# Review of a nanobody against an actinomycete thioesterase

The target is a thioesterase from Actinomycetes, an enzyme of the family that cleaves thioester bonds; the sequence may be one domain of it. The binder is a nanobody. Everything here, structures and outcomes alike, is computed: each result is a predicted shift in binding that nobody has measured.

Target sequence: MTHRDAFNAALAHLVPQAHRMGVRAVELEPGRIACRVPLDGNGNHIGTMYAGVLFTVAEVLGGGICLPSFDLTRYYPVVRSVRIDFTKPARTDVVAEAALDGIEAIRTEVQAHGRADFTLNATLRDTTGIVVASTEGAYQLRAR

Starting nanobody: EVQLVESGGGLVQAGGSLRLSCVASGITVGRSFLAWYRQPPGNERDWVATIFLDLIFYADSVKGRFTVSRDNAKNTLYLQMNSLEPEDTATYYCWDAFNDIWGQGTLVTVSS

Residues are numbered sequentially along each chain as shown, not by an antibody scheme.

In the starting model, CDR2 does much of the work. The binder's F52, L53 and L55 cover a patch made by the target's V26, E27, A34, R36 and V95, while D54 forms a salt bridge with the target's R4. T50 hydrogen-bonds to the backbone of T127, and F57 rests on the same residue. From CDR1, F33 packs against V95, R125 and G129, and R31 sits near R32, a like charge. CDR3 adds W95 on G129, a backbone hydrogen bond from A97 to R125, and F98 against E97 and R125. Framework residues Y37 and W47 reach T127 and T128.

Each variant below is compared with the baseline, meaning the best-ranked design so far.

## 1. F57I

The edit F57I, in CDR2, is strongly disfavored by the calculation, so the baseline keeps F57. The phenylalanine lies against the target's T127. With isoleucine, the model no longer settles on a reliable placement for this side chain. Losing the flat aromatic ring is a likely reason, since isoleucine is also greasy but branched and smaller.

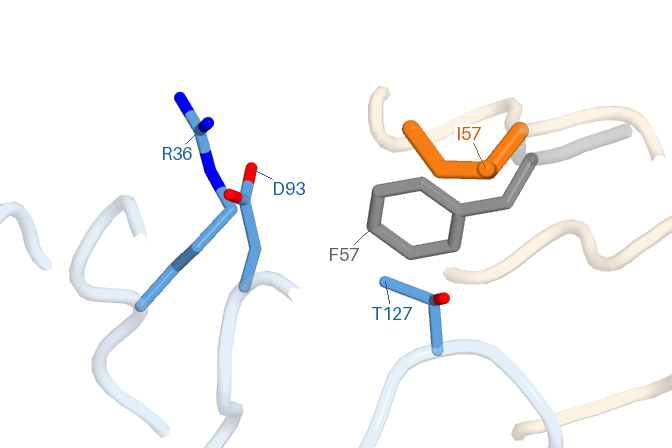
Close-up of F57I near the target's R36, D93 and T127, with the old side chain in gray, the new one in orange and the target in blue. Only one of the repeated predictions is pictured each time, with dashes for its possible hydrogen bonds; the description keeps to bonds found in a majority of the models.

## 2. F57Y

At the same position, F57Y ranks far higher than the baseline and replaces it. Y57 still packs on the target's T127, so the listed contact is unchanged, and F33 even loses its packing on V95. Tyrosine keeps the aromatic ring and adds a hydroxyl, which may suit the polar surroundings better, though the contacts alone don't account for so large a gain.

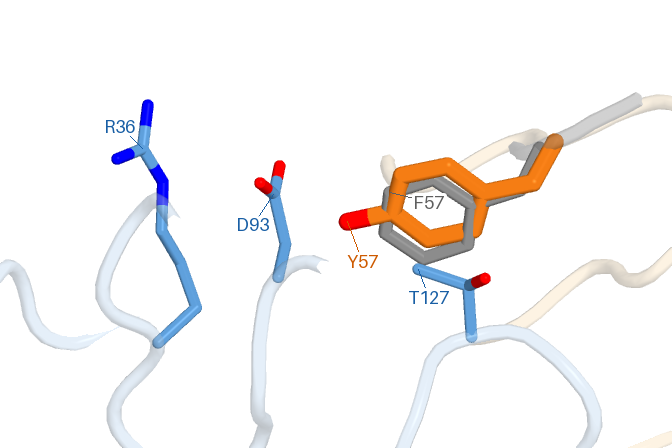
Close-up of F57Y near the target's R36, D93 and T127.

## 3. F52L

F52L, also in CDR2, ranks far lower, and F52 stays. In the baseline this phenylalanine packs on the target's A34 and V95, two small hydrophobic residues on strands. The leucine has no dependable modelled position there. It is hydrophobic too, so the loss probably reflects the size and aromatic character of the ring rather than greasiness alone.

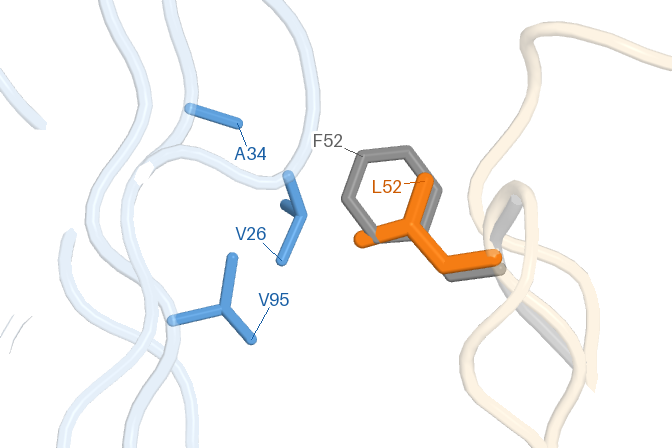
Close-up of F52L near the target's V26, A34 and V95.

## 4. D54E

The edit D54E is favored by the calculation, and E54 joins Y57 in the baseline. Both acids form a salt bridge with the target's R4, so the kind of contact doesn't change. Glutamate carries the same charge on a side chain one carbon longer; that extra reach may suit R4 better, but the contacts don't prove it.

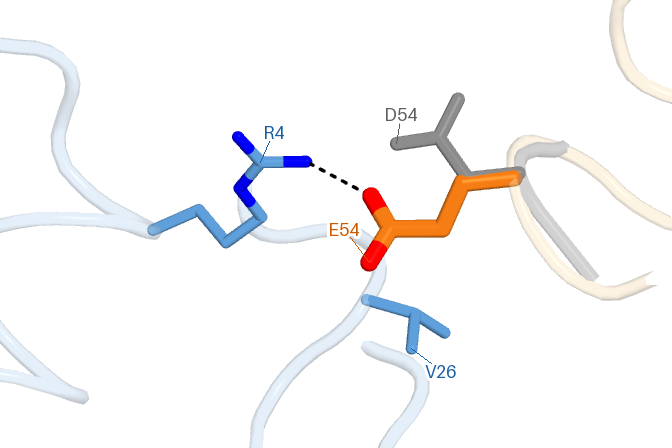
Close-up of D54E near the target's R4 and V26.

## 5. T50S

T50S leaves the ranking essentially level, and the baseline keeps T50. Either side chain hydrogen-bonds to the backbone of the target's T127, which is a plausible reason for the tie: the hydroxyl survives and only a methyl group goes. Elsewhere, W95 gains packing on I130 and A97 on G129, without a clear benefit in the ranking.

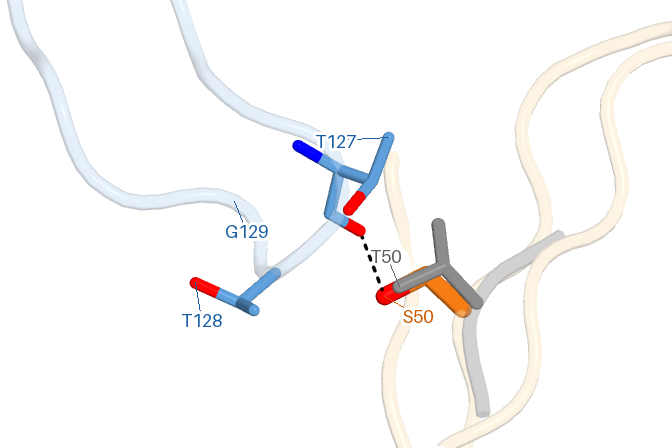
Close-up of T50S near the target's T127, T128 and G129.

## 6. A97G

In CDR3, A97G is heavily disfavored, so A97 remains. The alanine makes only light contact with the target's R125 and G129, and the glycine keeps just a faint touch on R125. So little lost contact hardly explains so large a drop. Glycine's greater backbone flexibility could loosen the loop, but that is an inference.

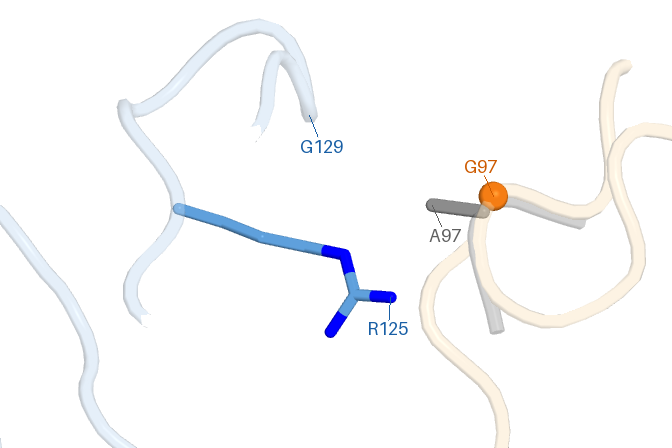
Close-up of A97G near the target's R125 and G129.

## 7. R31S

R31S, in CDR1, ranks lower than the baseline, which keeps its arginine. In the current model R31 forms a salt bridge with the target's E27 while sitting close to R32, a like charge. S31 only grazes R32. Serine carries no charge, so the lost salt bridge is the likely cost, apparently outweighing any relief from the repulsion.

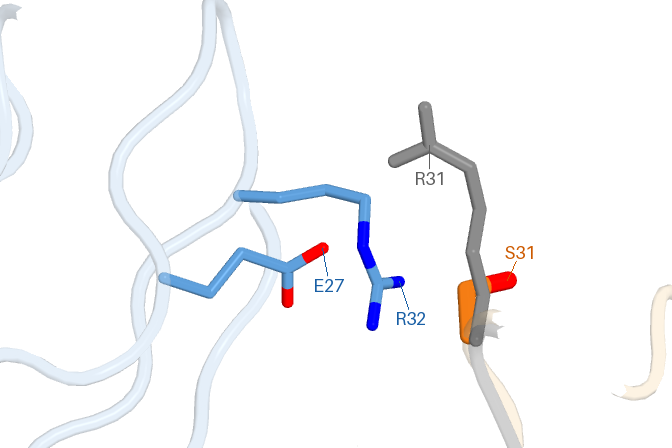
Close-up of R31S near the target's E27 and R32.

## 8. R31L

R31L falls far below the baseline, a larger drop than serine brings at this position, and R31 stays again. The salt bridge with the target's E27 disappears here too, leaving slight contact with E27 and R32. Leucine is uncharged and also hydrophobic, a poor match for two charged neighbors, which may be why it fares worse than serine.

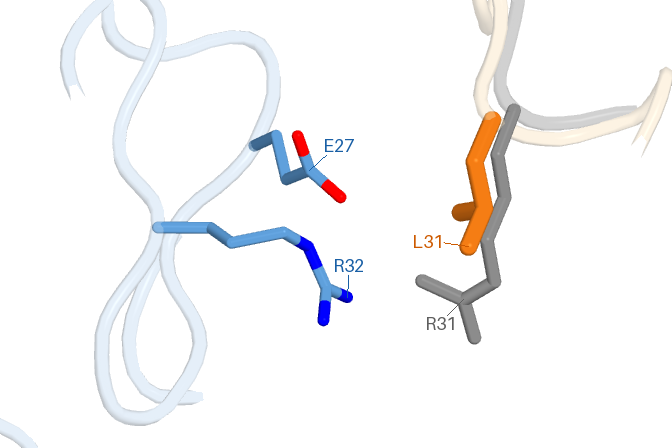
Close-up of R31L near the target's E27 and R32.

## 9. L55V

The CDR2 edit L55V is strongly disfavored, leaving L55 in place. The leucine packs on the target's V26 and on R36. For valine, the model gives no trustworthy placement. Valine is just as nonpolar but shorter, so the likeliest problem is that it fills less of the space between binder and target.

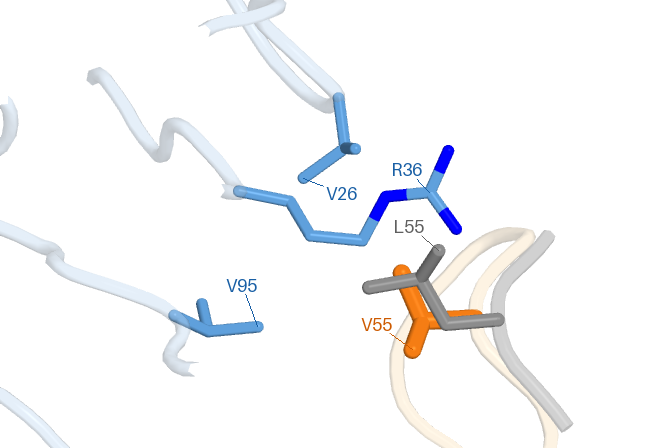
Close-up of L55V near the target's V26, R36 and V95.

## 10. F98R

F98R, in CDR3, ranks higher and becomes part of the baseline, alongside E54 and Y57. The phenylalanine packs on the target's E97 and R125. The arginine still packs on E97 and adds a salt bridge with it, at the price of sitting near two like charges, R32 and R125. A97 also gains packing on G129. The new attraction to E97 plausibly outweighs the repulsion.

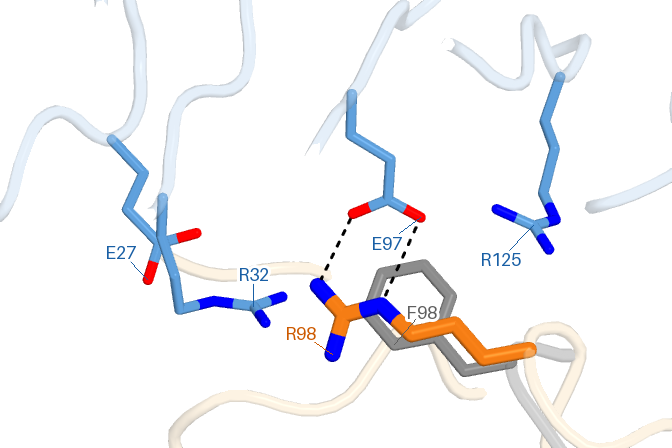
Close-up of F98R near the target's E27, R32, E97 and R125.

## 11. R98K

Swapping one positive charge for another, R98K is disfavored, and the baseline retains R98. Lysine keeps both the packing and the salt bridge with the target's E97, and it is no longer listed as close to R125, though R32 remains nearby. On contacts alone it should do no worse. Arginine's broader, flatter charged group may serve better here, but the model doesn't show why.

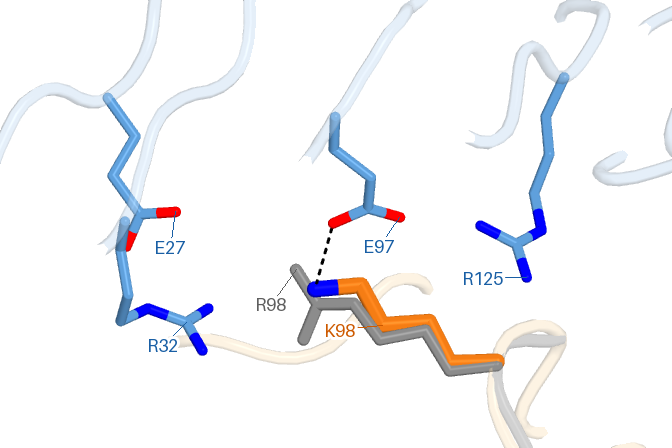
Close-up of R98K near the target's E27, R32, E97 and R125.

## 12. T50N

T50N ranks far lower, so T50 holds its place. The threonine's hydrogen bond to the backbone of the target's T127 is gone, and the asparagine has no well-defined modelled position. Asparagine can hydrogen-bond, but it is bulkier than threonine or serine and lacks their hydroxyl, so being polar is apparently not enough at this site.

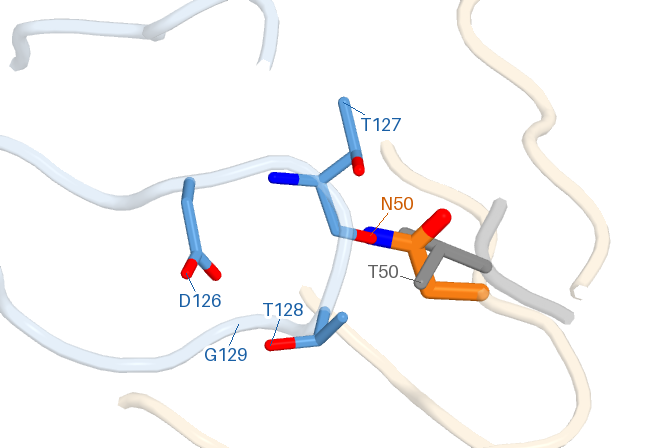
Close-up of T50N near the target's D126, T127, T128 and G129.

## 13. F33K

F33K, in CDR1, is disfavored by the calculation, and F33 stays. The phenylalanine packs on the target's V95, R125 and G129. Lysine keeps only the packing on R125, where it brings a like charge. A97 regains a backbone hydrogen bond to R125 and R98 gains a salt bridge with E27, yet the ranking still falls. Replacing a nonpolar ring with a positive charge beside an arginine is the probable cause.

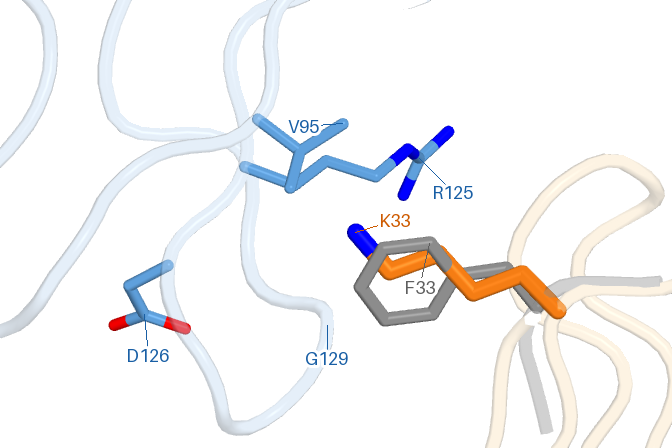
Close-up of F33K near the target's V95, R125, D126 and G129.

## 14. A35G

A35G, at the end of CDR1, ranks lower, and the baseline doesn't change. A35 has only marginal contact with the target's T128, and G35 has no lasting contact with the target at all. A97 also loses its packing on G129. With so little direct contact at stake, the effect may be indirect, through a more flexible backbone, but the contacts don't settle it.

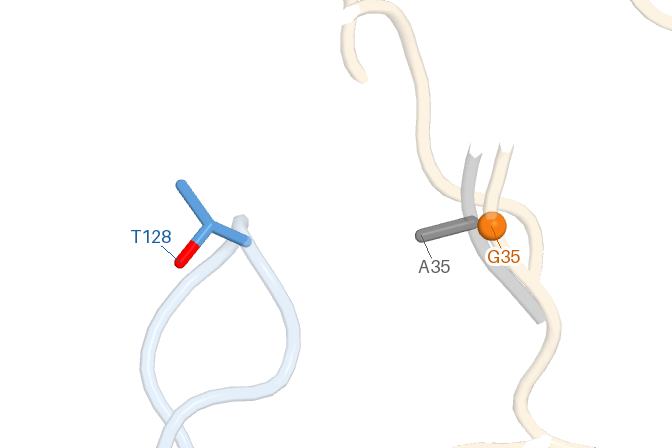
Close-up of A35G near the target's T128.

## 15. W95N

The CDR3 edit W95N is disfavored, and W95 is kept. The tryptophan packs on the target's G129 and I130, while the asparagine holds no stable contact with the target. Asparagine is much smaller and polar, so the loss of a broad aromatic surface over this loop is a reasonable explanation.

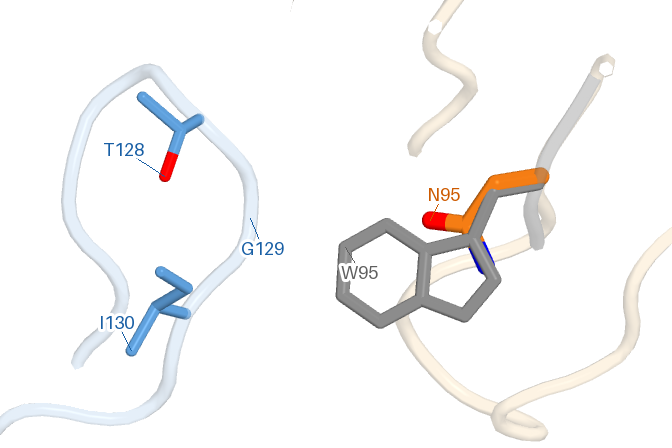
Close-up of W95N near the target's T128, G129 and I130.

## 16. L55V, on the newer baseline

L55V returns, now with R98 present, and again ranks far below the baseline, so L55 stays. This time valine has a modelled position: it packs on the target's V26 but loses R36. Y57 gains a hydrogen bond to D93, which doesn't rescue the ranking. The shorter side chain again looks like the likely fault.

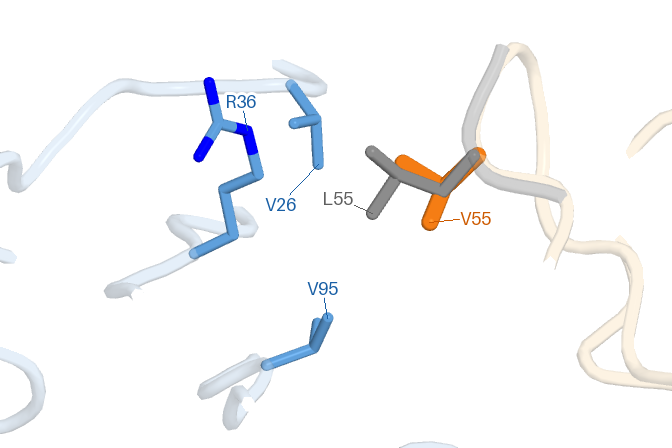
Close-up of L55V on the newer baseline, near the target's V26, R36 and V95.

## 17. A97L

A97L ranks lower than the baseline, which keeps alanine. L97 packs on the target's R125 as well as G129 and forms a backbone hydrogen bond to R125. Around it, F52 gains V26 and R98 gains a salt bridge with E27, but F33 loses G129 and L53 loses V26. The larger side chain makes more contact itself, yet probably disturbs its neighbors.

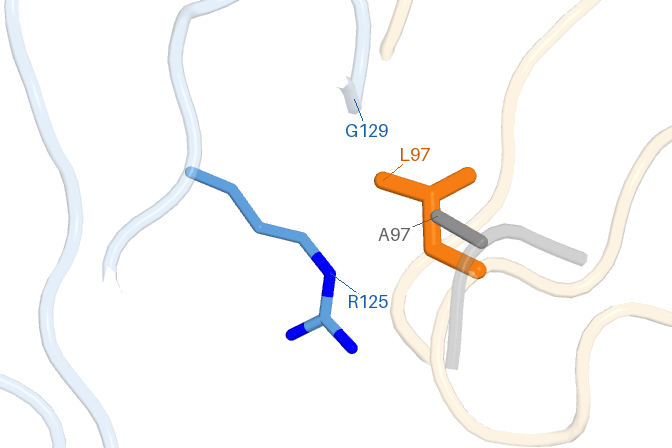
Close-up of A97L near the target's R125 and G129.

## The resulting design

The overall best design carries three edits to the starting nanobody: D54E, F57Y and F98R. It ranks far higher than the start, and its interface is modelled with confidence.

Best-ranked nanobody: EVQLVESGGGLVQAGGSLRLSCVASGITVGRSFLAWYRQPPGNERDWVATIFLELIYYADSVKGRFTVSRDNAKNTLYLQMNSLEPEDTATYYCWDARNDIWGQGTLVTVSS

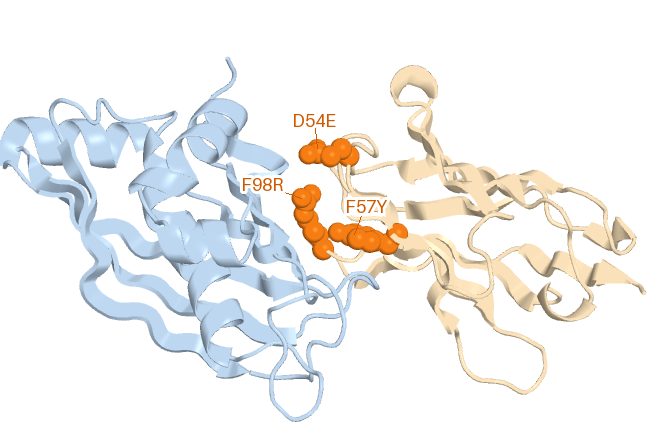
The whole final complex, with the target in pale blue, the binder in pale orange and the changed side chains as orange spheres.

## What this target wants from a binder

The predictions favor a CDR2 that is aromatic, greasy and acidic in the right places. Position 52 wants phenylalanine against A34 and V95, and position 55 wants leucine across V26 and R36; the one shorter or non-aromatic substitute tried at each ranks far lower. Position 57 wants an aromatic ring on T127, with tyrosine ahead of phenylalanine. Position 54 wants an acid facing R4, preferably glutamate. Position 50 wants a small hydroxyl side chain for the backbone of T127: threonine and serine rank alike, asparagine far lower.

In the other loops, F33 and W95 supply aromatic surface around G129, and the polar replacements tried there rank lower. Position 98 favors arginine, which pairs with E97 despite nearby R32 and R125; lysine makes the same pairing but ranks below it. Position 31 also favors arginine, although its salt bridge with E27 is seen before R98 arrives, and neither substitute has been retested since. Position 97 favors alanine over both glycine and leucine, and A35 is preferred to glycine, for reasons the contacts leave partly open.

The things to avoid are shortened hydrophobic side chains in CDR2, lysine in place of F33 beside R125, and the assumption that more contacts mean a better rank. Y37, W47 and L53 also touch the target, but no edit tests them, so their importance remains an open question.